A binder for the sigma factor-like helix-turn-helix DNA-binding protein of Ruthenibacterium lactatiformans faced a site of mixed chemistry. Its helices displayed leucine, valine, isoleucine and alanine among asparagines and charged side chains. Covering nonpolar surface releases water favorably, but any polar group covered along with it needs a partner to replace the water it loses.

The target sequence: MKREEMKASLMRYRDAIVRERQMAGELRQLRIRRRMLEQCQGAEAADAAQSIGKLEQEIARNVEESLRTRGEVLALIGQIQDPSENAVLVLHYINGDSLERVGEKMDRSERWARDKHTQALDRLCGL

The starting binder, a nanobody of 112 residues: EVQLVESGGGLVQAGGSLRLSCVASGITFSDNVMAWYRQPPGNERDWVATIYDDVTAYADSVKGRFTVSRDNAKNTLYLQMNSLEPEDTATYYCWDYLRLIWGQGTLVTVSS

Computed backbone of the complex, before any changes:
């Protein structure tokens, strides 16, 4: 696999992981709202709670699928022997940190993190 | 100060089992990505397993034999190793991806 194809694939997973976190937050809020509506009387409150429950199920299924994808990405990144390269990829693609933030967390520059990121991608592509 | 301490290593015969522990101080595992690595004698550190929330992933060489888990109440990461083989001989390390720290390691020796 070419480096650019590998990077594009990892970016798709990173975007999915970021979206999964947003969906998990949305799911938590929907559950709170549904429980509040279930305490109310009336057909309108019951209908609203039922509609929210259906939306909860759709979001929960999407979150579950995203979690399986995250496991696949973790296994791919785990192939990298160099701990710094491995950590840069995990922080960037799994934790969602920008490369600037990765550099900060590792007490290094953004440029250092970008260099490690490039080295890690090359290693994943068999270079 | 954040520290990771591995334990549970030792000498075991092929086919045996061991359970490794990694106890953390100064951090809470519930918001972390944690991993196990191993360093066979004379070789580089190899990834073994990662756990992030409820998601786990394993190196092909240990899949089906090793299980990573954690107990957040005890701030402890575990590695259950079954059906051990001589090639599993290594010093095993836990790794905190978020805080970028290694433990000191625990030696596992598997004899044939």
């Amino acid at each position: 696999m070419k480096r650019e194809e590998m990077k594009a694939s990892l970016m798709r997973y990173r975007d999915a992981i970021v979206r999964e976190r947003q969906m998990a937050g949305e799911l938590r809020q929907l559950r709170i709202r549904r429980r509040m509506l279930e305490q109310c009387q009336g057909a309108e409150a019951a209908d609203a709670a039922q509609s929210i429950g259906k939306l909860e199920q759709e979001i929960a299924r999407n979150v579950e699928e995203s979690l399986r994808t995250r496991g696949e990405v973790l296994a791919l990144i785990g192939q990298i022997q160099d701990p710094s390269e491995n950590a840069v990829l995990v922080l960037h693609y799994i934790n969602g940190d920008s490369l600037e933030r990765v550099g900060e967390k590792m007490d290094r520059s953004e440029r250092w993190a970008r260099d490690k990121h490039t080295q890690a991608l090359d290693r994943l592509c068999g270079l | 100060e954040v520290q990771l301490v591995e334990s549970g290593g030792g000498l075991v015969q092929a086919g045996g089992s061991l359970r490794l522990s990694c106890v953390a101080s100064g951090i809470t595992f519930s918001d972390n990505v944690m991993a196990w690595y191993r360093q066979p004698p004379g070789n580089e550190r190899d990834w073994v397993a990662t756990i992030y929330d409820d998601v786990t992933a394993y190196a092909d060489s240990v899949k089906g034999r090793f299980t990573v888990s954690r107990d957040n109440a005890k701030n402890t990461l575990y590695l259950q190793m079954n059906s051990l083989e001589p090639e599993d001989t290594a010093t095993y390390y836990c790794w905190d991806y978020l805080r970028l720290i290694w433990g000191q390691g625990t030696l596992v020796t598997v004899s044939s």

All structures and outcomes here were predicted by a model, and are plausible but untested by experiment. Residues are numbered sequentially along each chain, not by an antibody scheme.

At the start, the binder's CDR2 loop lay against target Arg70, Leu74 and Ile94, its CDR1 touched target Val90, and its CDR3 reached from target Asn86 to Met106. In the binder's framework, Tyr37 and Asp46 hydrogen-bonded to target Asn86 and Gln81 respectively, and Trp47 covered target Ala75 and Gly78. Each variant was made from the running best, initially this design, and compared with it. All mutations were in the binder.

Mutating valine 33 to isoleucine in CDR1 left the design about as likely to bind, by the model. Both side chains rested on target Val90, so the extra carbon found no new partner, while binder Thr50 lost contact with target Leu74. The mutation was tolerated but not kept.

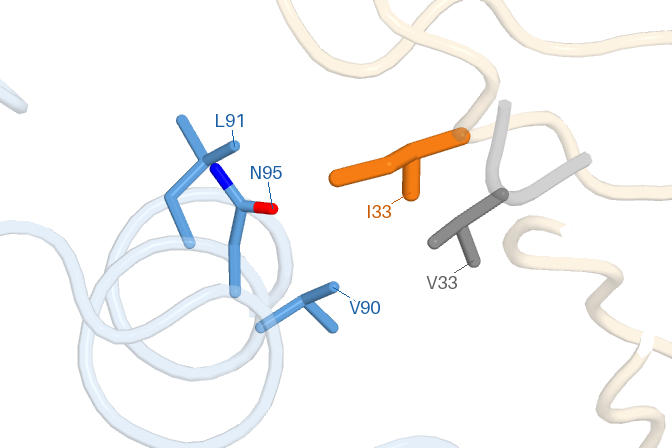
Valine 33 to isoleucine, with the old side chain in gray, the new one in orange, and target Val90, Leu91 and Asn95 in blue. Only one of the repeated predictions is pictured each time, with dashes for its possible hydrogen bonds; the text goes by what most predictions agree on, which may be fewer bonds.

Next door, asparagine 32 to aspartate made binding less likely in the model. Neither residue had a lasting contact with the target. The contact between binder Thr50 and target Leu74 disappeared again, but the previous variant had lost it without penalty, so the contacts did not explain this result.

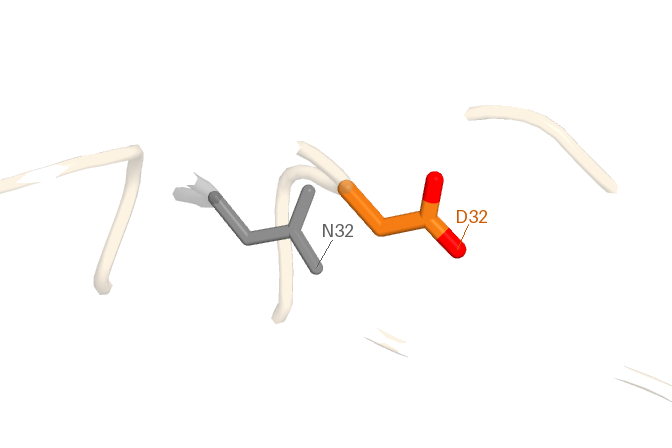
Asparagine 32 to aspartate, with no target residue near enough to draw.

A variant combining valine 33 to alanine, aspartate 53 to arginine and tyrosine 97 to arginine was predicted to be far less likely to bind. The model could not place it reliably, so only the old contacts offered clues. Binder Asp53 had formed a salt bridge with target Arg70, where an arginine would face its own charge. Binder Tyr97 had hydrogen-bonded to target Asn86 and covered Ala87 and Val90, and a shorter residue 33 might also have withdrawn from that valine. Any of these changes could have contributed.

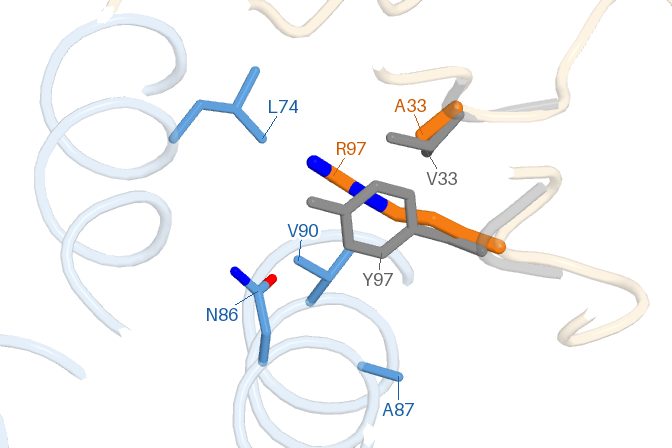
Tyrosine 97 to arginine and valine 33 to alanine, laid onto the earlier design's pose beside target Leu74, Asn86, Ala87 and Val90.

With leucine 100 to phenylalanine in CDR3, the modelled chance of binding fell. The leucine had leaned on target Met106, and the ring kept that contact while reaching target Ser84. Elsewhere, binder Trp47 gained a backbone hydrogen bond to target Gln81, and binder Thr50 left target Leu74. The bulkier ring may have shifted the fit, a reminder that added contacts need not improve a design.

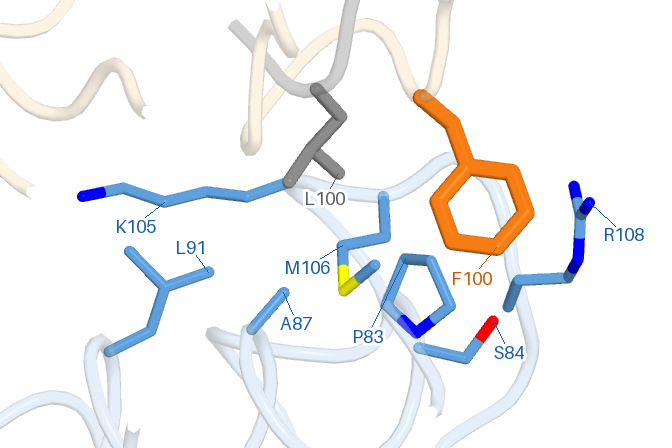
Leucine 100 to phenylalanine among target Ser84, Ala87, Lys105 and Met106.

Aspartate 53 to serine, alanine 57 to lysine and leucine 98 to tryptophan together made binding much less likely, by the model. No dependable arrangement of the complex emerged. The variant removed the acid paired with target Arg70, put a long cation where a methyl group had met target Leu74 and Ala75, and enlarged the residue beside target Lys105. These effects could not be separated.

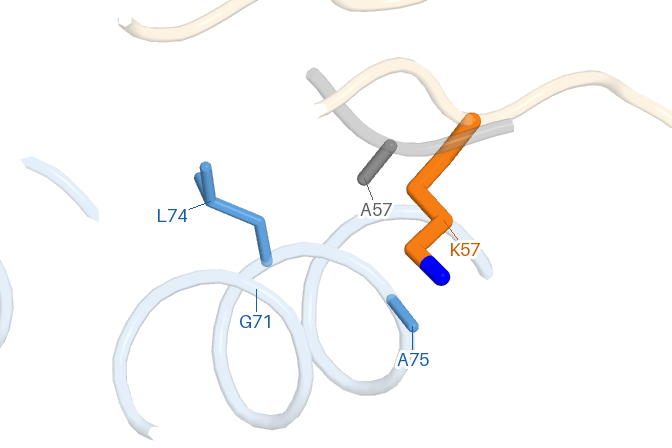
Alanine 57 to lysine beside target Gly71, Leu74 and Ala75.

The model judged a variant with valine 33 to alanine, valine 55 to phenylalanine and leucine 100 to methionine less likely to bind. The original residues had touched target Val90, Arg70 and Met106 respectively, and the new contacts were too uncertain to read. All the replacements were nonpolar, which suggested that size and shape mattered as well as hydrophobicity.

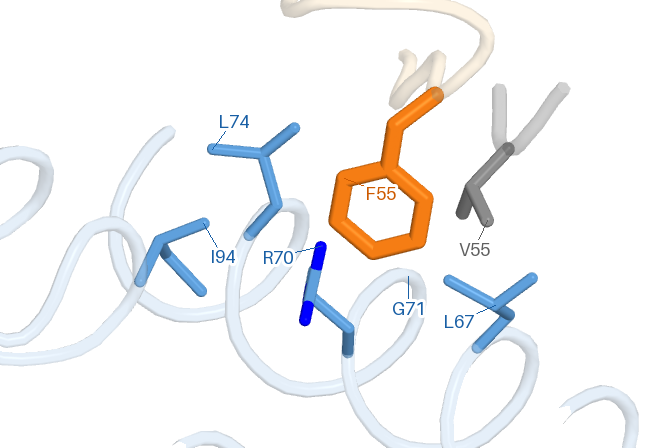
Valine 55 to phenylalanine near target Leu67, Arg70, Leu74 and Ile94.

Aspartate 53 to glutamate, in CDR2, left the predicted likelihood of binding essentially unchanged. The salt bridge to target Arg70 gave way to glancing contacts with target Arg21 and Arg70. Because opposite charges attract without a close fit, the longer acid may still have benefited from both arginines. The running best kept its aspartate.

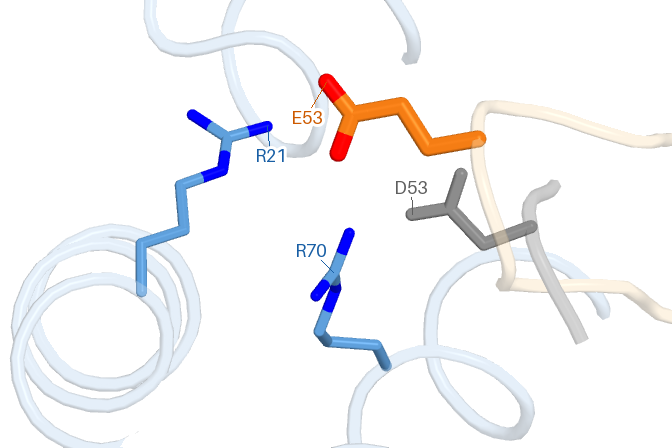
Aspartate 53 to glutamate with target Arg21 and Arg70.

At the same position, aspartate 53 to tyrosine gave a design less likely to bind, by the model. The ring only grazed target Arg70. Aromatic rings can stack against arginine, but this one apparently offered too little to replace the lost charge.

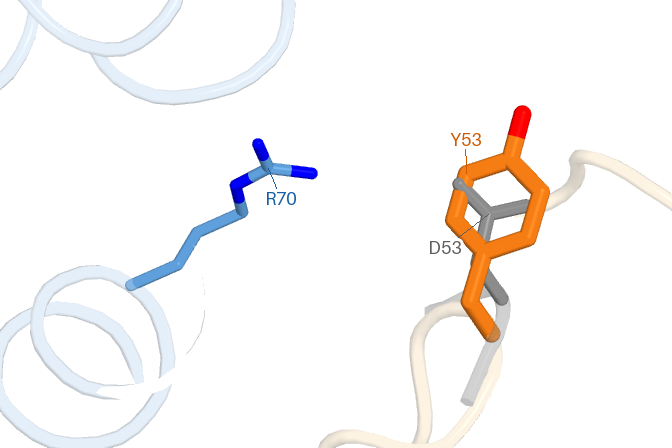
Aspartate 53 to tyrosine with target Arg70.

Changing aspartate 53 to glycine also lowered the computed chance of binding. Without a side chain, the position lost its salt bridge and held no stable contact, and the loop may have become more flexible. Taken together, the single mutations here suggested that negative charge near target Arg70 mattered more than the exact geometry of the pair.

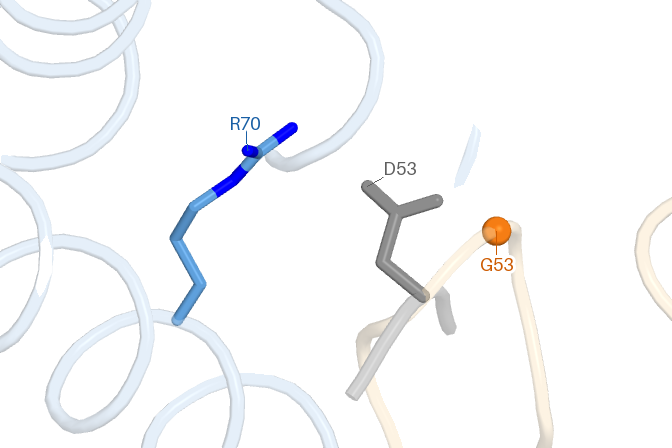
Aspartate 53 to glycine with target Arg70.

When aspartate 53 to glycine was joined by tyrosine 97 to lysine and leucine 98 to asparagine, binding became far less likely in the model. The binder had no trustworthy position on the target. Since the drop exceeded that for the glycine alone, the CDR3 mutations probably added to it. Losing the ring over target Ala87 and Val90 was a plausible cause, though it was not isolated.

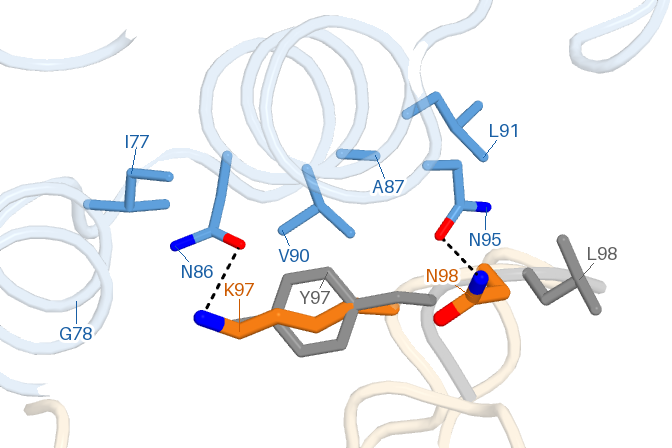
Tyrosine 97 to lysine and leucine 98 to asparagine near target Asn86, Ala87, Val90 and Asn95.

Pairing valine 33 to isoleucine with leucine 98 to asparagine made the design more likely to bind, by the model. Binder Ile33 now reached target Ile94 as well as Val90. Binder residue 98 gave up its contact with target Lys105 and lightly brushed target Asn95, a polar neighbor suited to an amide. The isoleucine alone had made little difference, so the gain probably came from the asparagine or from the combination. Both mutations were carried forward in the new running best.

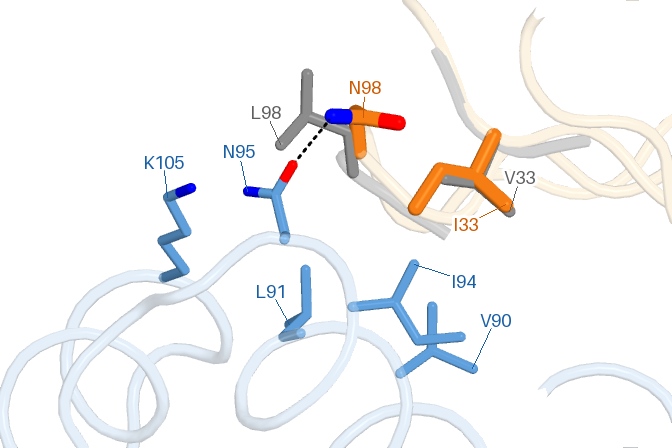
Valine 33 to isoleucine and leucine 98 to asparagine with target Val90, Ile94, Asn95 and Lys105.

On that background, leucine 100 to glutamate sharply reduced the predicted likelihood of binding. The glutamate stayed against target Met106 and added a hydrogen bond to target Ser84. Stripping water from a carboxylate is costly, and a bond to serine probably could not repay that cost beside a nonpolar methionine.

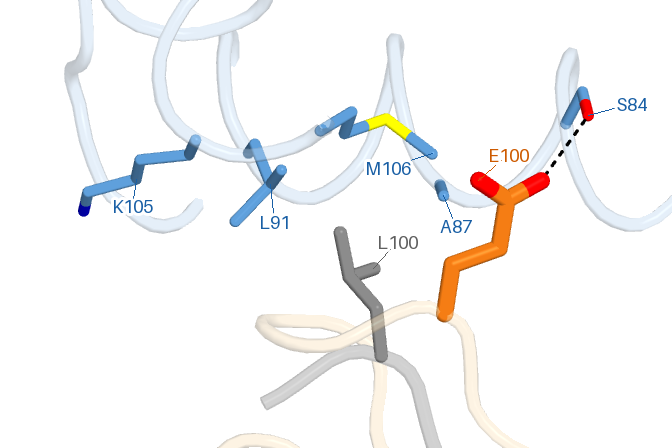
Leucine 100 to glutamate among target Ser84, Ala87, Leu91 and Met106.

Alanine 57 to arginine, in CDR2, left the nanobody far less likely to bind according to the model. The alanine had sat against target Leu74 and Ala75, whereas the arginine variant could not be placed with confidence. Like the earlier variant containing lysine here, it suggested that this close approach to the helix could not accommodate a long, charged side chain.

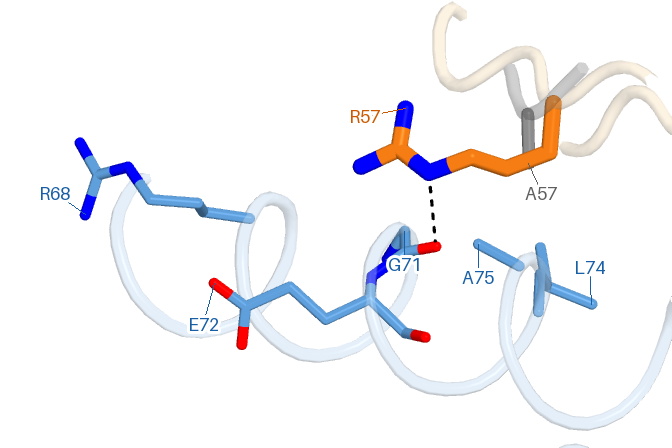
Alanine 57 to arginine near target Arg68, Glu72, Leu74 and Ala75.

Threonine 50 to valine, asparagine 98 to tyrosine and leucine 100 to arginine, made together, lowered the modelled chance of binding. Binder Val50 still met target Leu74, and binder Tyr98 settled on target Leu91. Binder Arg100 lay against target Met106 and hydrogen-bonded to its backbone, but also came close to target Arg108. Elsewhere, binder Tyr52 traded its contact with target Arg70 for a hydrogen bond to target Asn95, and binder Trp95 reached target Pro83. Repulsion between the arginines or the loss of binder Asn98 may have outweighed the gains.

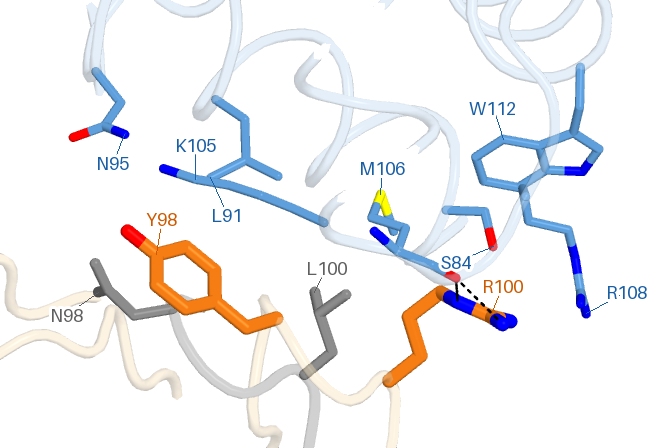
Leucine 100 to arginine and asparagine 98 to tyrosine with target Leu91, Asn95, Met106 and Arg108.

After isoleucine 33 to lysine, the model found binding much less likely. The isoleucine had covered target Val90 and Ile94, and with lysine no reliable complex was predicted. Valine and isoleucine had both been accommodated here, so the likely problem was a charge pressed against a nonpolar patch.

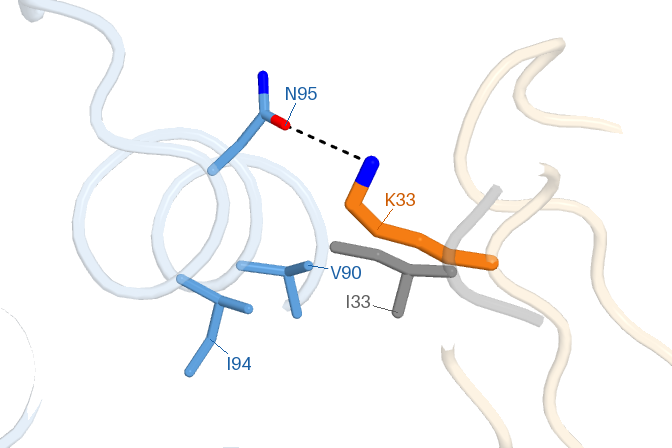
Isoleucine 33 to lysine beside target Val90, Ile94 and Asn95.

Tyrosine 52 to leucine, in CDR2, raised the predicted likelihood of binding. The tyrosine had lain against target Arg70 and Ile94. The leucine met target Tyr13 instead, and binder Val55 gained a contact with target Leu74. A smaller side chain may have let the loop sit more snugly on the helices. This variant became the running best.

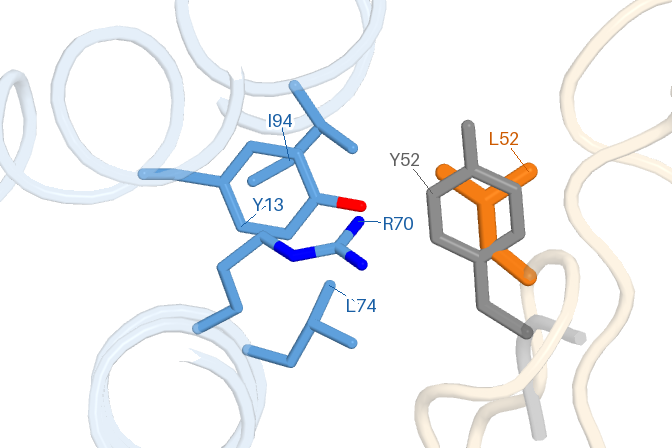
Tyrosine 52 to leucine among target Tyr13, Arg70, Leu74 and Ile94.

A variant carrying leucine 52 to glycine, tyrosine 97 to leucine and leucine 100 to phenylalanine was far less likely to bind, by the model. The glycine lost hold of target Tyr13. Binder Leu97 still covered target Ala87 and Val90 but had no hydroxyl for target Asn86. As before, binder Phe100 touched target Ser84 and Met106, and binder Trp47 gained its backbone bond to target Gln81. Binder Ile33 also shifted from target Ile94 to Asn95. The phenylalanine had been unfavorable alone, and the losses at 52 and 97 plausibly deepened the drop.

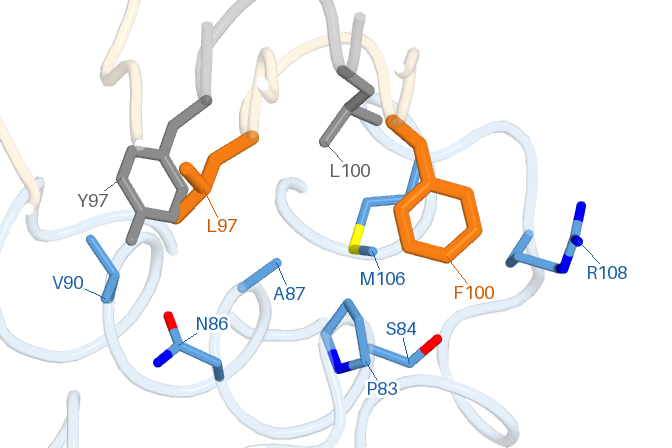
Tyrosine 97 to leucine and leucine 100 to phenylalanine near target Ser84, Asn86, Val90 and Met106.

Combining phenylalanine 29 to isoleucine, leucine 52 to threonine and arginine 99 to asparagine made binding more likely in the model. Where the leucine had simply touched target Tyr13, the threonine hydrogen-bonded to it and also rested on target Leu74, a pairing suited to a side chain with both a hydroxyl and a methyl group. Binder Asp54 gained a salt bridge with target Arg70 and binder Ile33 reached target Asn95, while binder Trp102 left target Pro83. Binder residues 29 and 99 had no persistent target contact before or after. The threonine offered the most visible explanation, but indirect effects of the other mutations could not be excluded, and all three were kept.

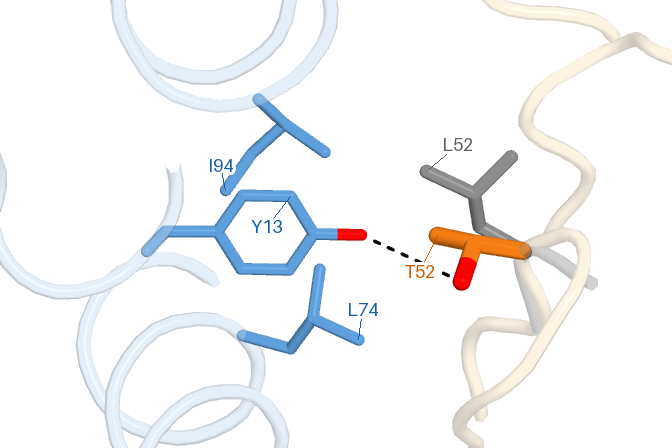
Leucine 52 to threonine with target Tyr13, Leu74 and Ile94.

That variant was the best overall and, by the model, far more likely to bind than the starting design. It differed from the start by Ile29, Ile33, Thr52, Asn98 and Asn99. In its confidently predicted interface, binder Asn98 formed a hydrogen bond with target Asn95.

The final sequence: EVQLVESGGGLVQAGGSLRLSCVASGITISDNIMAWYRQPPGNERDWVATITDDVTAYADSVKGRFTVSRDNAKNTLYLQMNSLEPEDTATYYCWDYNNLIWGQGTLVTVSS

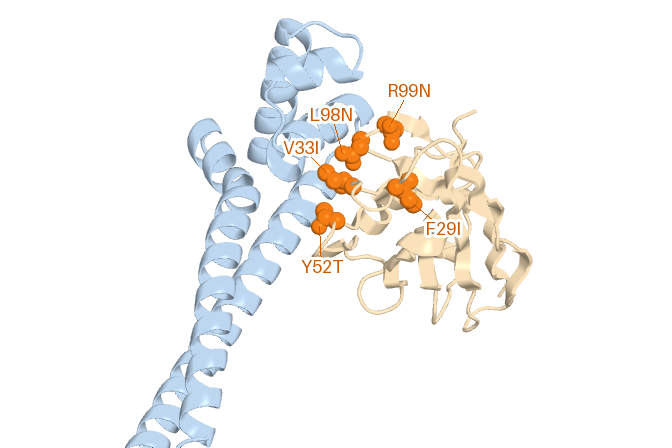
The whole final complex, with the target in pale blue, the binder in pale orange and the side chains that differ from the start as orange spheres.

For this target, the predictions favored modestly sized nonpolar side chains on the nonpolar patches: binder Ile33 on target Val90 and Ile94, binder Val55 and Ala57 around target Leu74, and binder Leu100 on target Met106. Among these, they favored neutral polar groups with a partner in reach, namely binder Thr52 at target Tyr13, binder Tyr97 at target Asn86 and binder Asn98 at target Asn95. They also favored an acidic CDR2 near target Arg70. The salt bridge came first from binder Asp53 and later from Asp54, although the latter also lay near the like charge of target Glu20. The binder's framework residues Tyr37, Asp46 and Trp47 supported the interface but were never varied.

The predictions disfavored lysine at binder position 33, a long cation at 57, and a charge or an aromatic ring at 100. Removing the acid at 53 was unfavorable in the starting design, and every variant that replaced Tyr97 was computed to be far less likely to bind, though each carried other mutations too. Across the site, the model preferred side chains that matched the local size and polarity over those that merely added contacts.